Refining a minibinder against an archaeal Pcc1-like subunit

The target is the Pcc1-like subunit of an archaeal KEOPS complex: MKLREQVEVKLPTQKAAKAIFSAINPEKRSLITERSRITQITLQKTKVMIEIEAEDLTALRASTDSKLRWLHTLSSCLSTLKELRSKE

The starting design is a 69-residue minibinder: SRLISEEEKEAEQQGALRVVRRFLRIQFAANPGAFSPGQQRRIMRRPEAEMRRIVREMLAQINADLAAQ

The two are predicted to dock like this:
Amino acid sequence: MKLREQVEVKLPTQKAAKAIFSAINPEKRSLITERSRITQITLQKTKVMIEIEAEDLTALRASTDSKLRWLHTLSSCLSTLKELRSKE
Amino acid sequence: SRLISEEEKEAEQQGALRVVRRFLRIQFAANPGAFSPGQQRRIMRRPEAEMRRIVREMLAQINADLAAQ
């Protein structure tokens, strides 16, 4: 039996969402741990969604928190890079 | 085991670093000349250090919560 959860983040623009999707999409079907894996990564307009499958609740919680932090960290990095480019 | 193992922590660190590095390389390629090689190196180090700390703290907190219950 597998447990399943989805995490998502909404970005301010479609460009931001696409950039973050492009960075994480190659991780589709990758193992997160021995007990969990990313099963789907989806881009819908300004949303990026990651579906996770895990063998137990410990692995599920860790993986969903981890992927949510991935999304938030990349969003923060994108904002920082946009600020640096605007000074050019 | 109910706790996150060292092997699972290491795998998560590798994945997070891979994703952040890929994101940054995509951005540098999409904006040639926007950042000097020195700036690129400094930017690459910052996300790596931040990502390692965030992932480590998250896994430690989850393990602490599970050990308490």
């Amino acid at each position: 039996m597998k447990l399943r959860e989805q995490v998502e983040v909404k970005l301010p623009t479609q460009k931001a969402a696409k950039a973050i999707f492009s960075a994480i999409n190659p991780e589709k079907r990758s193992l997160i741990t021995e007990r969990s894996r990313i099963t789907q990564i989806t881009l819908q307009k300004t949303k990026v969604m990651i579906e996770i499958e895990a063998e137990d609740l410990t692995a599920l919680r860790a993986s969903t928190d981890s992927k949510l932090r991935w999304l938030h960290t990349l969003s923060s990095c994108l904002s920082t890079l946009k600020e640096l480019r605007s000074k050019e | 085991s109910r706790l996150i193992s060292e092997e699972e922590k290491e795998a998560e660190q590798q994945g997070a670093l891979r994703v952040v590095r890929r994101f940054l390389r995509i951005q540098f390629a999409a904006n040639p000349g926007a950042f000097s090689p020195g700036q690129q190196r400094r930017i690459m180090r910052r996300p790596e250090a931040e990502m390692r700390r965030i992932v480590r703290e998250m896994l430690a907190q989850i393990n602490a919560d599970l050990a308490a219950q």

The site is mostly helical. Target residues A19, A23, W70, L74, C77, L78, L81 and L84 form a nonpolar stretch, with charged residues such as E27, K67, R69 and R85 around it. The binder lays two helices and their connecting loop across this surface. All the structures and changes in binding described here come from computation, and none has been measured.

Each step makes one or two replacements in the working design, meaning the best binder so far.

1. E12W and F23R change the binder's first helix. E12 forms hydrogen bonds with target S66 and W70 and a salt bridge with K67, while F23 nestles among target A19, A23, L74, C77 and L78. As long as this pair is included, the binder is predicted to fall far short of the working design. The variant cannot be placed reliably on the target, so its contacts are unknown. Putting a charge into a nonpolar patch is a likely cause, though the loss of E12's polar bonds could also contribute. Both replacements are dropped.

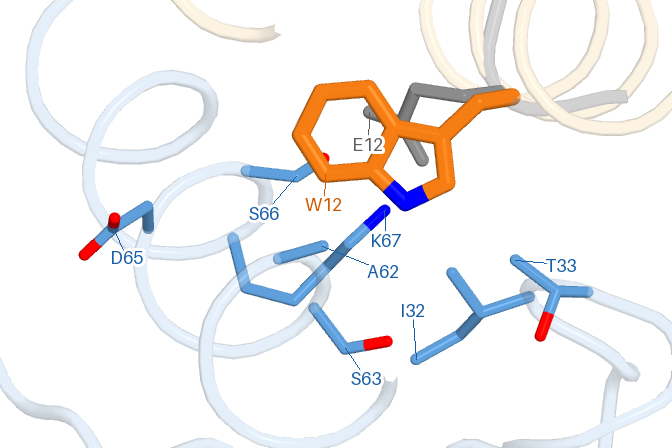
E12W, with the variant laid onto the earlier pose, showing the old side chain in gray, the new one in orange and target residues including S63, S66 and K67 in blue. Throughout, dashed lines are the polar contacts of just the one model drawn; the text goes by what most predictions agree on, which may be fewer bonds.

2. L3M alters the binder's opening loop, where L3 has no lasting contact with the target. The replacement renders the binder neither more nor less potent in the prediction. Methionine only grazes target R35, which is probably too little to matter, and leucine stays.

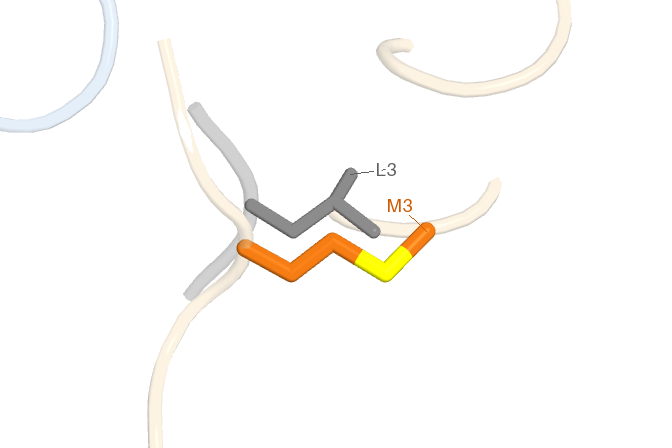
L3M, with no target residue near enough to be drawn.

3. E8W and L66S sit toward opposite ends of the binder's sequence, with E8 resting against target T33 and L66 against target T58. The variant shows essentially unchanged predicted binding. Tryptophan still meets T33, while serine lets go of T58. Either both positions are forgiving or their effects cancel, and neither replacement is kept.

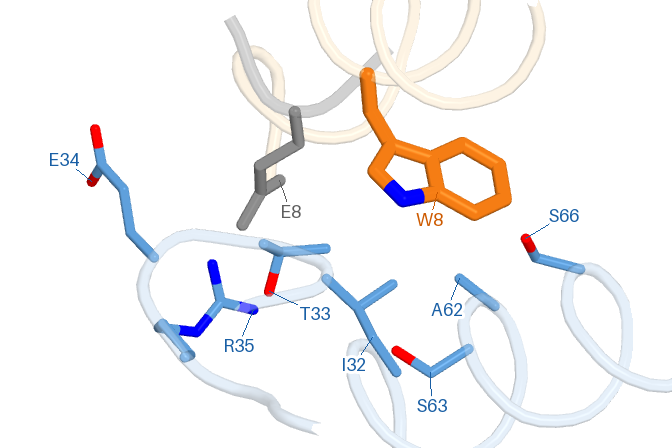
E8W beside target residues including I32, T33, E34 and R35.

4. R46Y replaces an arginine in the binder's second helix that just brushes target T80. With it included, the binder is expected to track the working design closely. Tyrosine finds no steady partner, but the pose shifts, bringing binder L59 against target R69 and binder I62 against target H72. The rearrangement brings no apparent net benefit, so R46 remains.

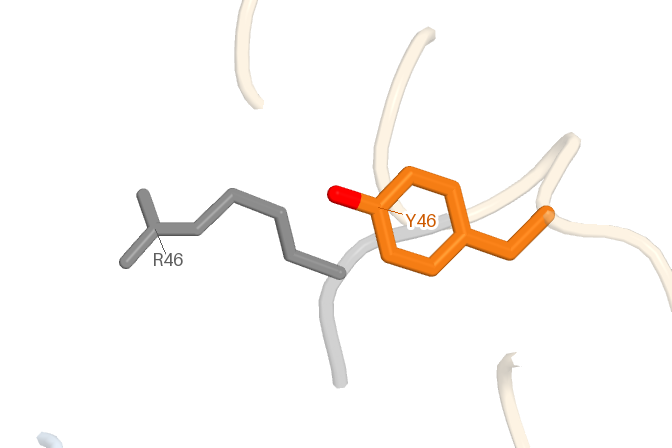
R46Y, with the old binder laid onto the new pose and no target residue close enough to show.

5. L3V returns to the loop leucine that has no firm hold on the target. It leaves the binder's predicted potency about where it was. Valine makes no lasting contact either and is not adopted. With leucine, methionine and valine performing alike, this side chain seems to contribute little.

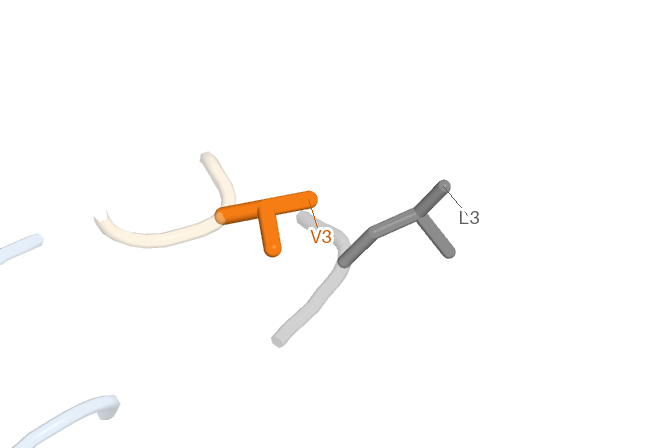
L3V, with the old binder laid onto the new pose and no target residue within drawing range.

6. F35Y adds a hydroxyl to a ring in the binder's connecting loop that lies against target L81, L84 and R85. The F35Y variant shows far better predicted binding and becomes the working design. Tyrosine forms a hydrogen bond with the backbone of target L81. Backbone carbonyls near the end of a helix often lack partners, so this bond plausibly anchors the loop. Elsewhere, binder R2 settles against target R35 and gains a backbone hydrogen bond despite their like charges, while binder E12 loses its bond to target W70.

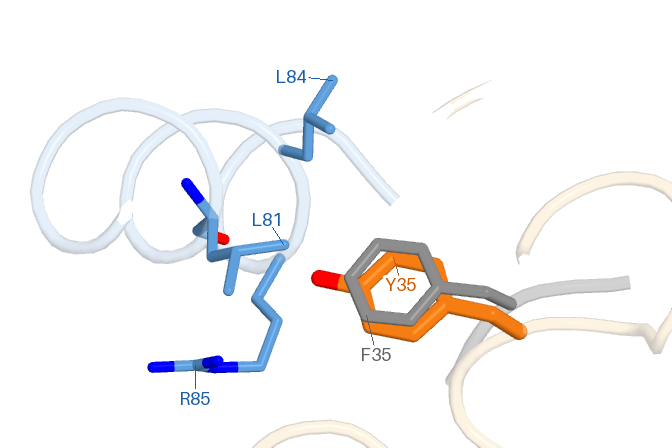
F35Y with target L81, L84 and R85.

7. R2Q removes a charge from the binder's opening loop. R2 forms a salt bridge with target E34, besides lying against target R35 and bonding to it through the backbone. As long as R2Q is present, the binder is predicted to keep pace with the working design. Glutamine preserves both contacts with R35. Losing the attraction to E34 may be balanced by losing the repulsion from R35. Arginine is retained.

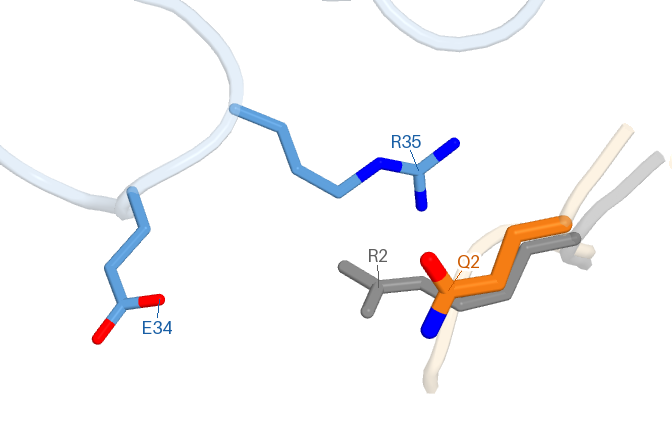
R2Q next to target E34 and R35.

8. S1P and E12Q come together. Binder S1 skims target T58, and E12 now has hydrogen bonds to target S63 and S66 plus its salt bridge with K67. The pair makes the binder no more or less potent in the model. Proline has no steady contact, while glutamine hydrogen-bonds to all three of E12's partners and leans on target I32 and T33. Binder Y35 gains contact with target R85, and binder R2 loses its backbone bond to target R35. The pair is set aside, but it suggests that position 12 can do without a negative charge.

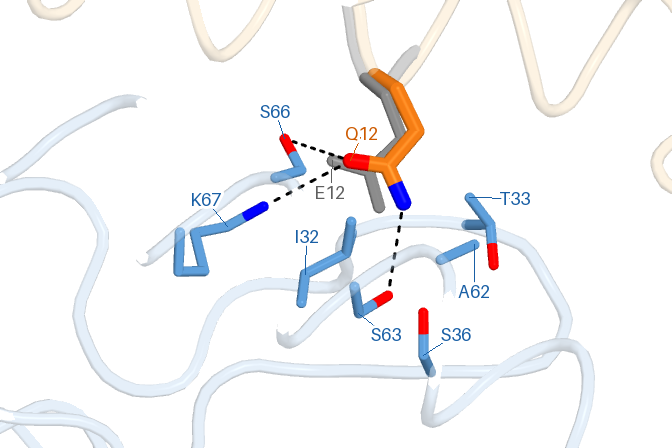
E12Q among target residues including I32, T33, S63, S66 and K67.

9. R2K and A16V replace the arginine beside target E34 and R35 and a first-helix alanine that rests on target W70. This variant shows poorer predicted binding and is discarded. Lysine reproduces arginine's contacts, and valine still meets W70. Binder M51 loses touch with that tryptophan, although binder Y35 gains contact with target L81 and R85. Valine is bulkier than alanine and less suited to helices, so it may disturb the fit around W70, but its effect cannot be separated from lysine's.

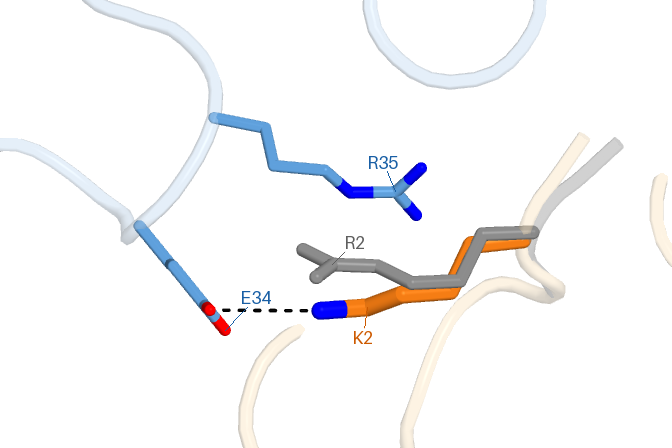
R2K alongside target E34 and R35.

10. E12H and G15A lie about a turn apart in the binder's first helix. E12 bonds with target S63, S66 and K67, while G15 scarcely reaches target E27 and W70. With both included, the binder is predicted to outbind the working design, and both are carried forward. Histidine fits against target I32, T33, A62 and S63, and alanine also meets I32. Binder E8 and L24 gain contact with target R35 and C77 respectively, binder E50 forms a salt bridge with target R69, and binder A16 eases away from target W70. A closer fit around I32 and alanine's preference for helices are both plausible reasons.

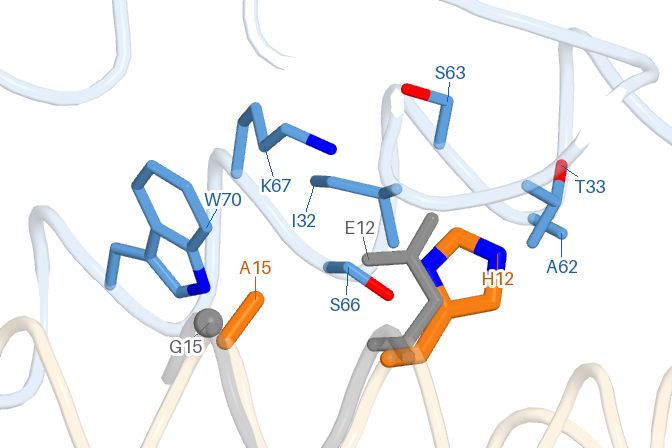
E12H and G15A with target residues including I32, T33, A62, S63 and W70.

11. E50Q neutralizes the second-helix glutamate that now pairs with target R69. It leaves the binder about equally potent in the prediction. Glutamine loses the salt bridge and holds no other steady contact. Surface ion pairs often add little because water competes for both charges, which may be the case here. E50 stays.

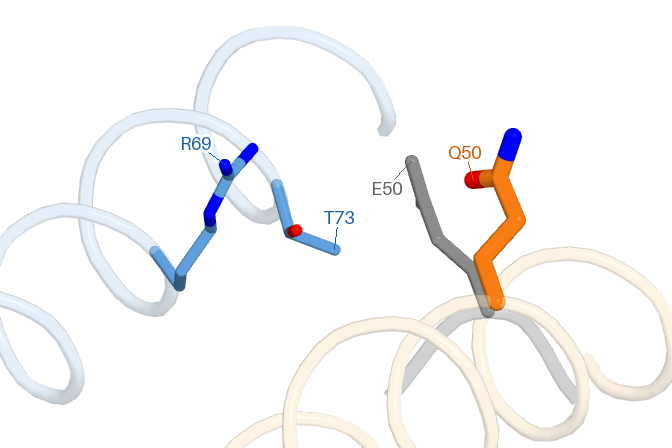
E50Q near target R69 and T73.

12. S5T and A16G change a loop serine with no regular target contact and the alanine that now only brushes target W70. The variant shows much the same computed binding. Threonine finds no partner, and glycine still skims W70. Binder A15 moves against that ring, perhaps making up for the missing methyl group, while binder E50 loses its salt bridge to target R69. Neither replacement is kept.

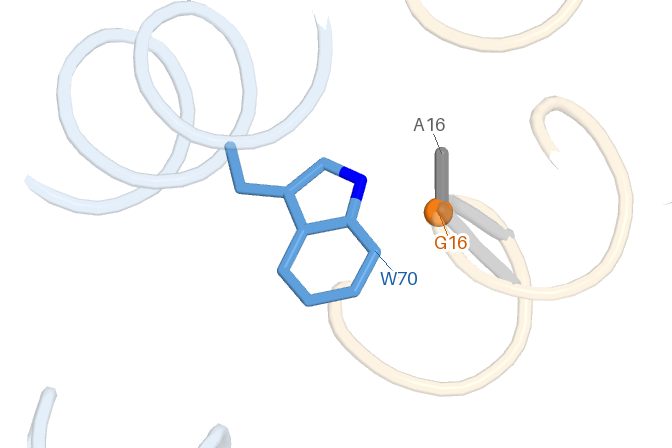
A16G beside target W70.

13. I62T puts a smaller, polar residue in the binder's second helix, where isoleucine lies against target R61 and A62. As long as I62T is included, the binder is expected to underperform the working design. Threonine keeps contact with R61 and adds a hydrogen bond to it, but loses A62. The new bond apparently cannot repay the lost nonpolar contact, so isoleucine stays.

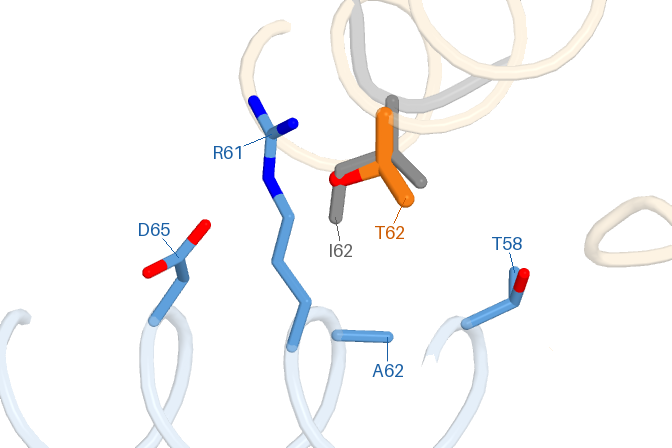
I62T with target T58, R61, A62 and D65.

14. S1N is combined with E50Q. Binder S1 lightly touches target T58, and E50 has its salt bridge with target R69. Together they render the binder neither stronger nor weaker in the prediction. Asparagine makes only glancing contact with target D56, L57 and T58, and glutamine again gives up the bridge. Binder E8 and H12 also lose contact with target R35 and S63 respectively. These interactions appear to be minor, and the working design stands.

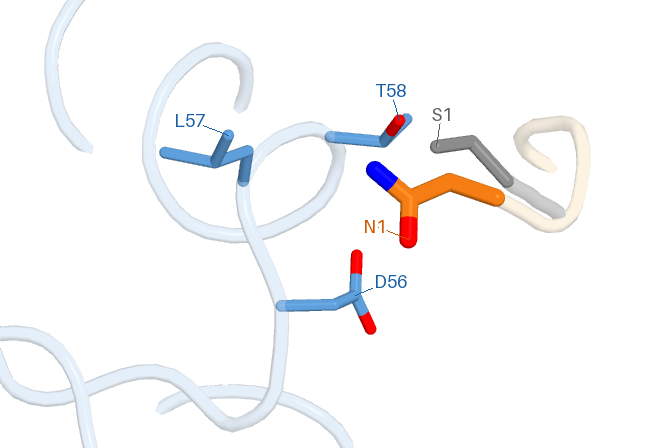
S1N near target D56, L57 and T58.

15. P47G and I54G remove two side chains from the binder's second helix, where P47 touches target C77 and I54 touches target R69. The double glycine variant shows better predicted binding and becomes the working design. G47 just grazes target T73 and C77, and G54 just grazes R69, which binder V55 now rests against. Binder A11 and H12 lose contact with target I32 and S63, and binder E50 loses its salt bridge. The contacts do not explain the gain, and glycine usually destabilizes helices. The extra room may let this helix settle differently.

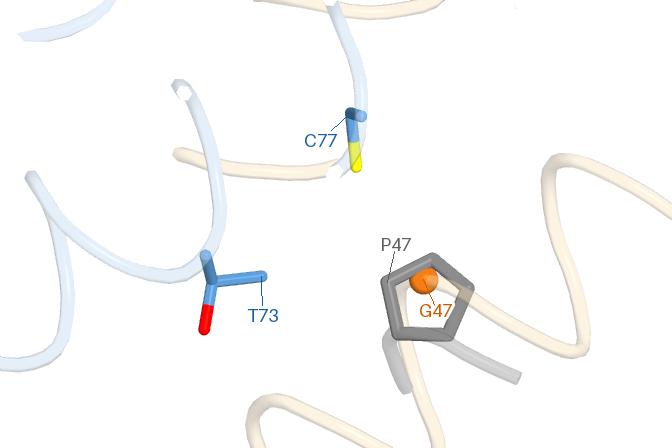
P47G with target T73 and C77.

16. L24I and F28Y alter the binder's first helix, where L24 lies against target C77 and F28 only just reaches target L81. With this pair included, the binder is predicted to stay level with the working design. Isoleucine has a looser hold on C77, and tyrosine remains at the fringe of L81. Binder I26 gains contact with target A23, and binder N31 and Y35 engage target R85, the latter by a hydrogen bond, while binder V55 leaves target R69. Gains and losses may offset each other, and the pair is not adopted.

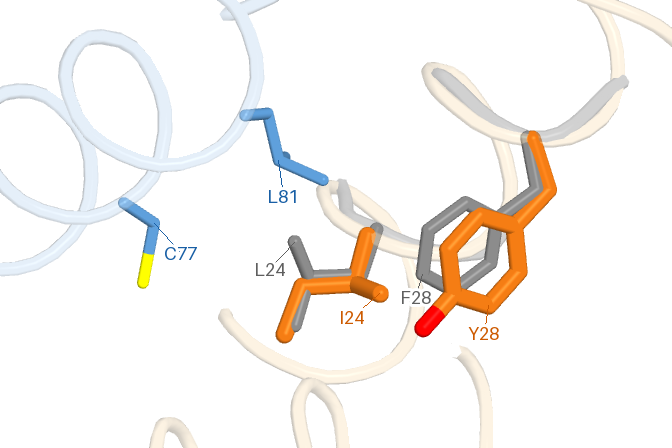
L24I and F28Y beside target C77 and L81.

17. L66F enlarges a residue near the end of the binder's second helix that rests on target T58. The replacement leaves modelled potency about the same. Phenylalanine makes only faint contact with T58, so the added bulk seems to find nothing to fill. Leucine is retained.

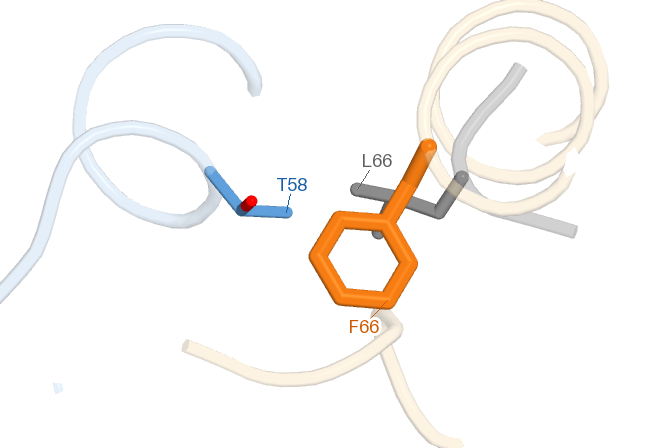
L66F next to target T58.

18. I43T and L66I affect opposite ends of the binder's second helix. I43 sits against target L81 and L84, and L66 against target T58. The variant shows no appreciable change in predicted binding. Threonine merely skims target T80, L81 and L84, the new isoleucine maintains contact with T58, and binder V55 loses target R69. Close contact at position 43 appears dispensable, at least in this pairing. Neither replacement is kept.

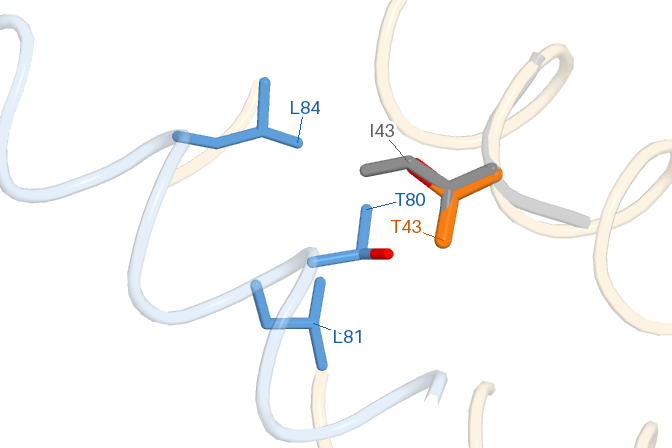
I43T with target T80, L81 and L84.

The best design overall comes from step 15, carries E12H, G15A, F35Y, P47G and I54G, and is predicted to bind far better than the start: SRLISEEEKEAHQQAALRVVRRFLRIQFAANPGAYSPGQQRRIMRRGEAEMRRGVREMLAQINADLAAQ

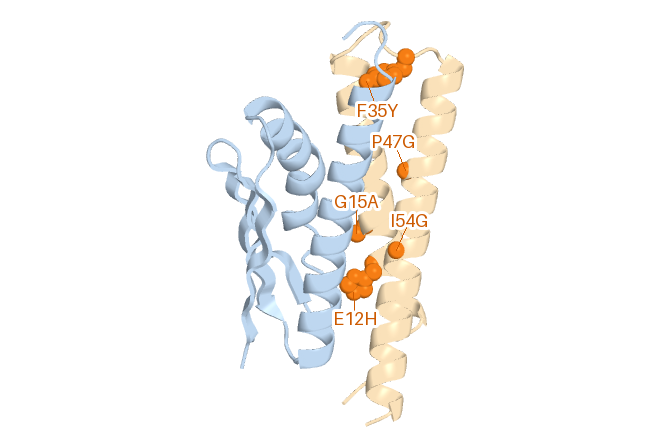
The whole final complex, with the target in pale blue, the binder in pale orange and the side chains that differ from the start as orange spheres.

Against this target, the predictions favor a nonpolar core with polar bonds around it. In the final model, binder F23 lies among target A19, I20, A23, L74, C77 and L78, and binder V19, V20, L24 and M51 extend the nonpolar surface. Binder R18 and R22 pair with target E27, binder E8 with target R35, and binder D65 with target R61, though none of these salt bridges is tested separately.

The clearest preference is for tyrosine at binder position 35, where it offers both a ring for the target's helix end and a hydroxyl for the backbone of target L81. Position 62 favors a nonpolar side chain that reaches target A62 as well as R61. Histidine at 12 with alanine at 15 is favored as a pair, as are the glycines at 47 and 54.

The predictions argue against threonine at binder position 62, against arginine at 23 combined with tryptophan at 12, and against valine at 16 combined with lysine at 2. The cautious reading is to keep 23 large and nonpolar and 16 small. The replacements tried at positions 1, 3, 5, 46, 50 and 66 make little difference to predicted binding, so those positions look like the easiest to vary.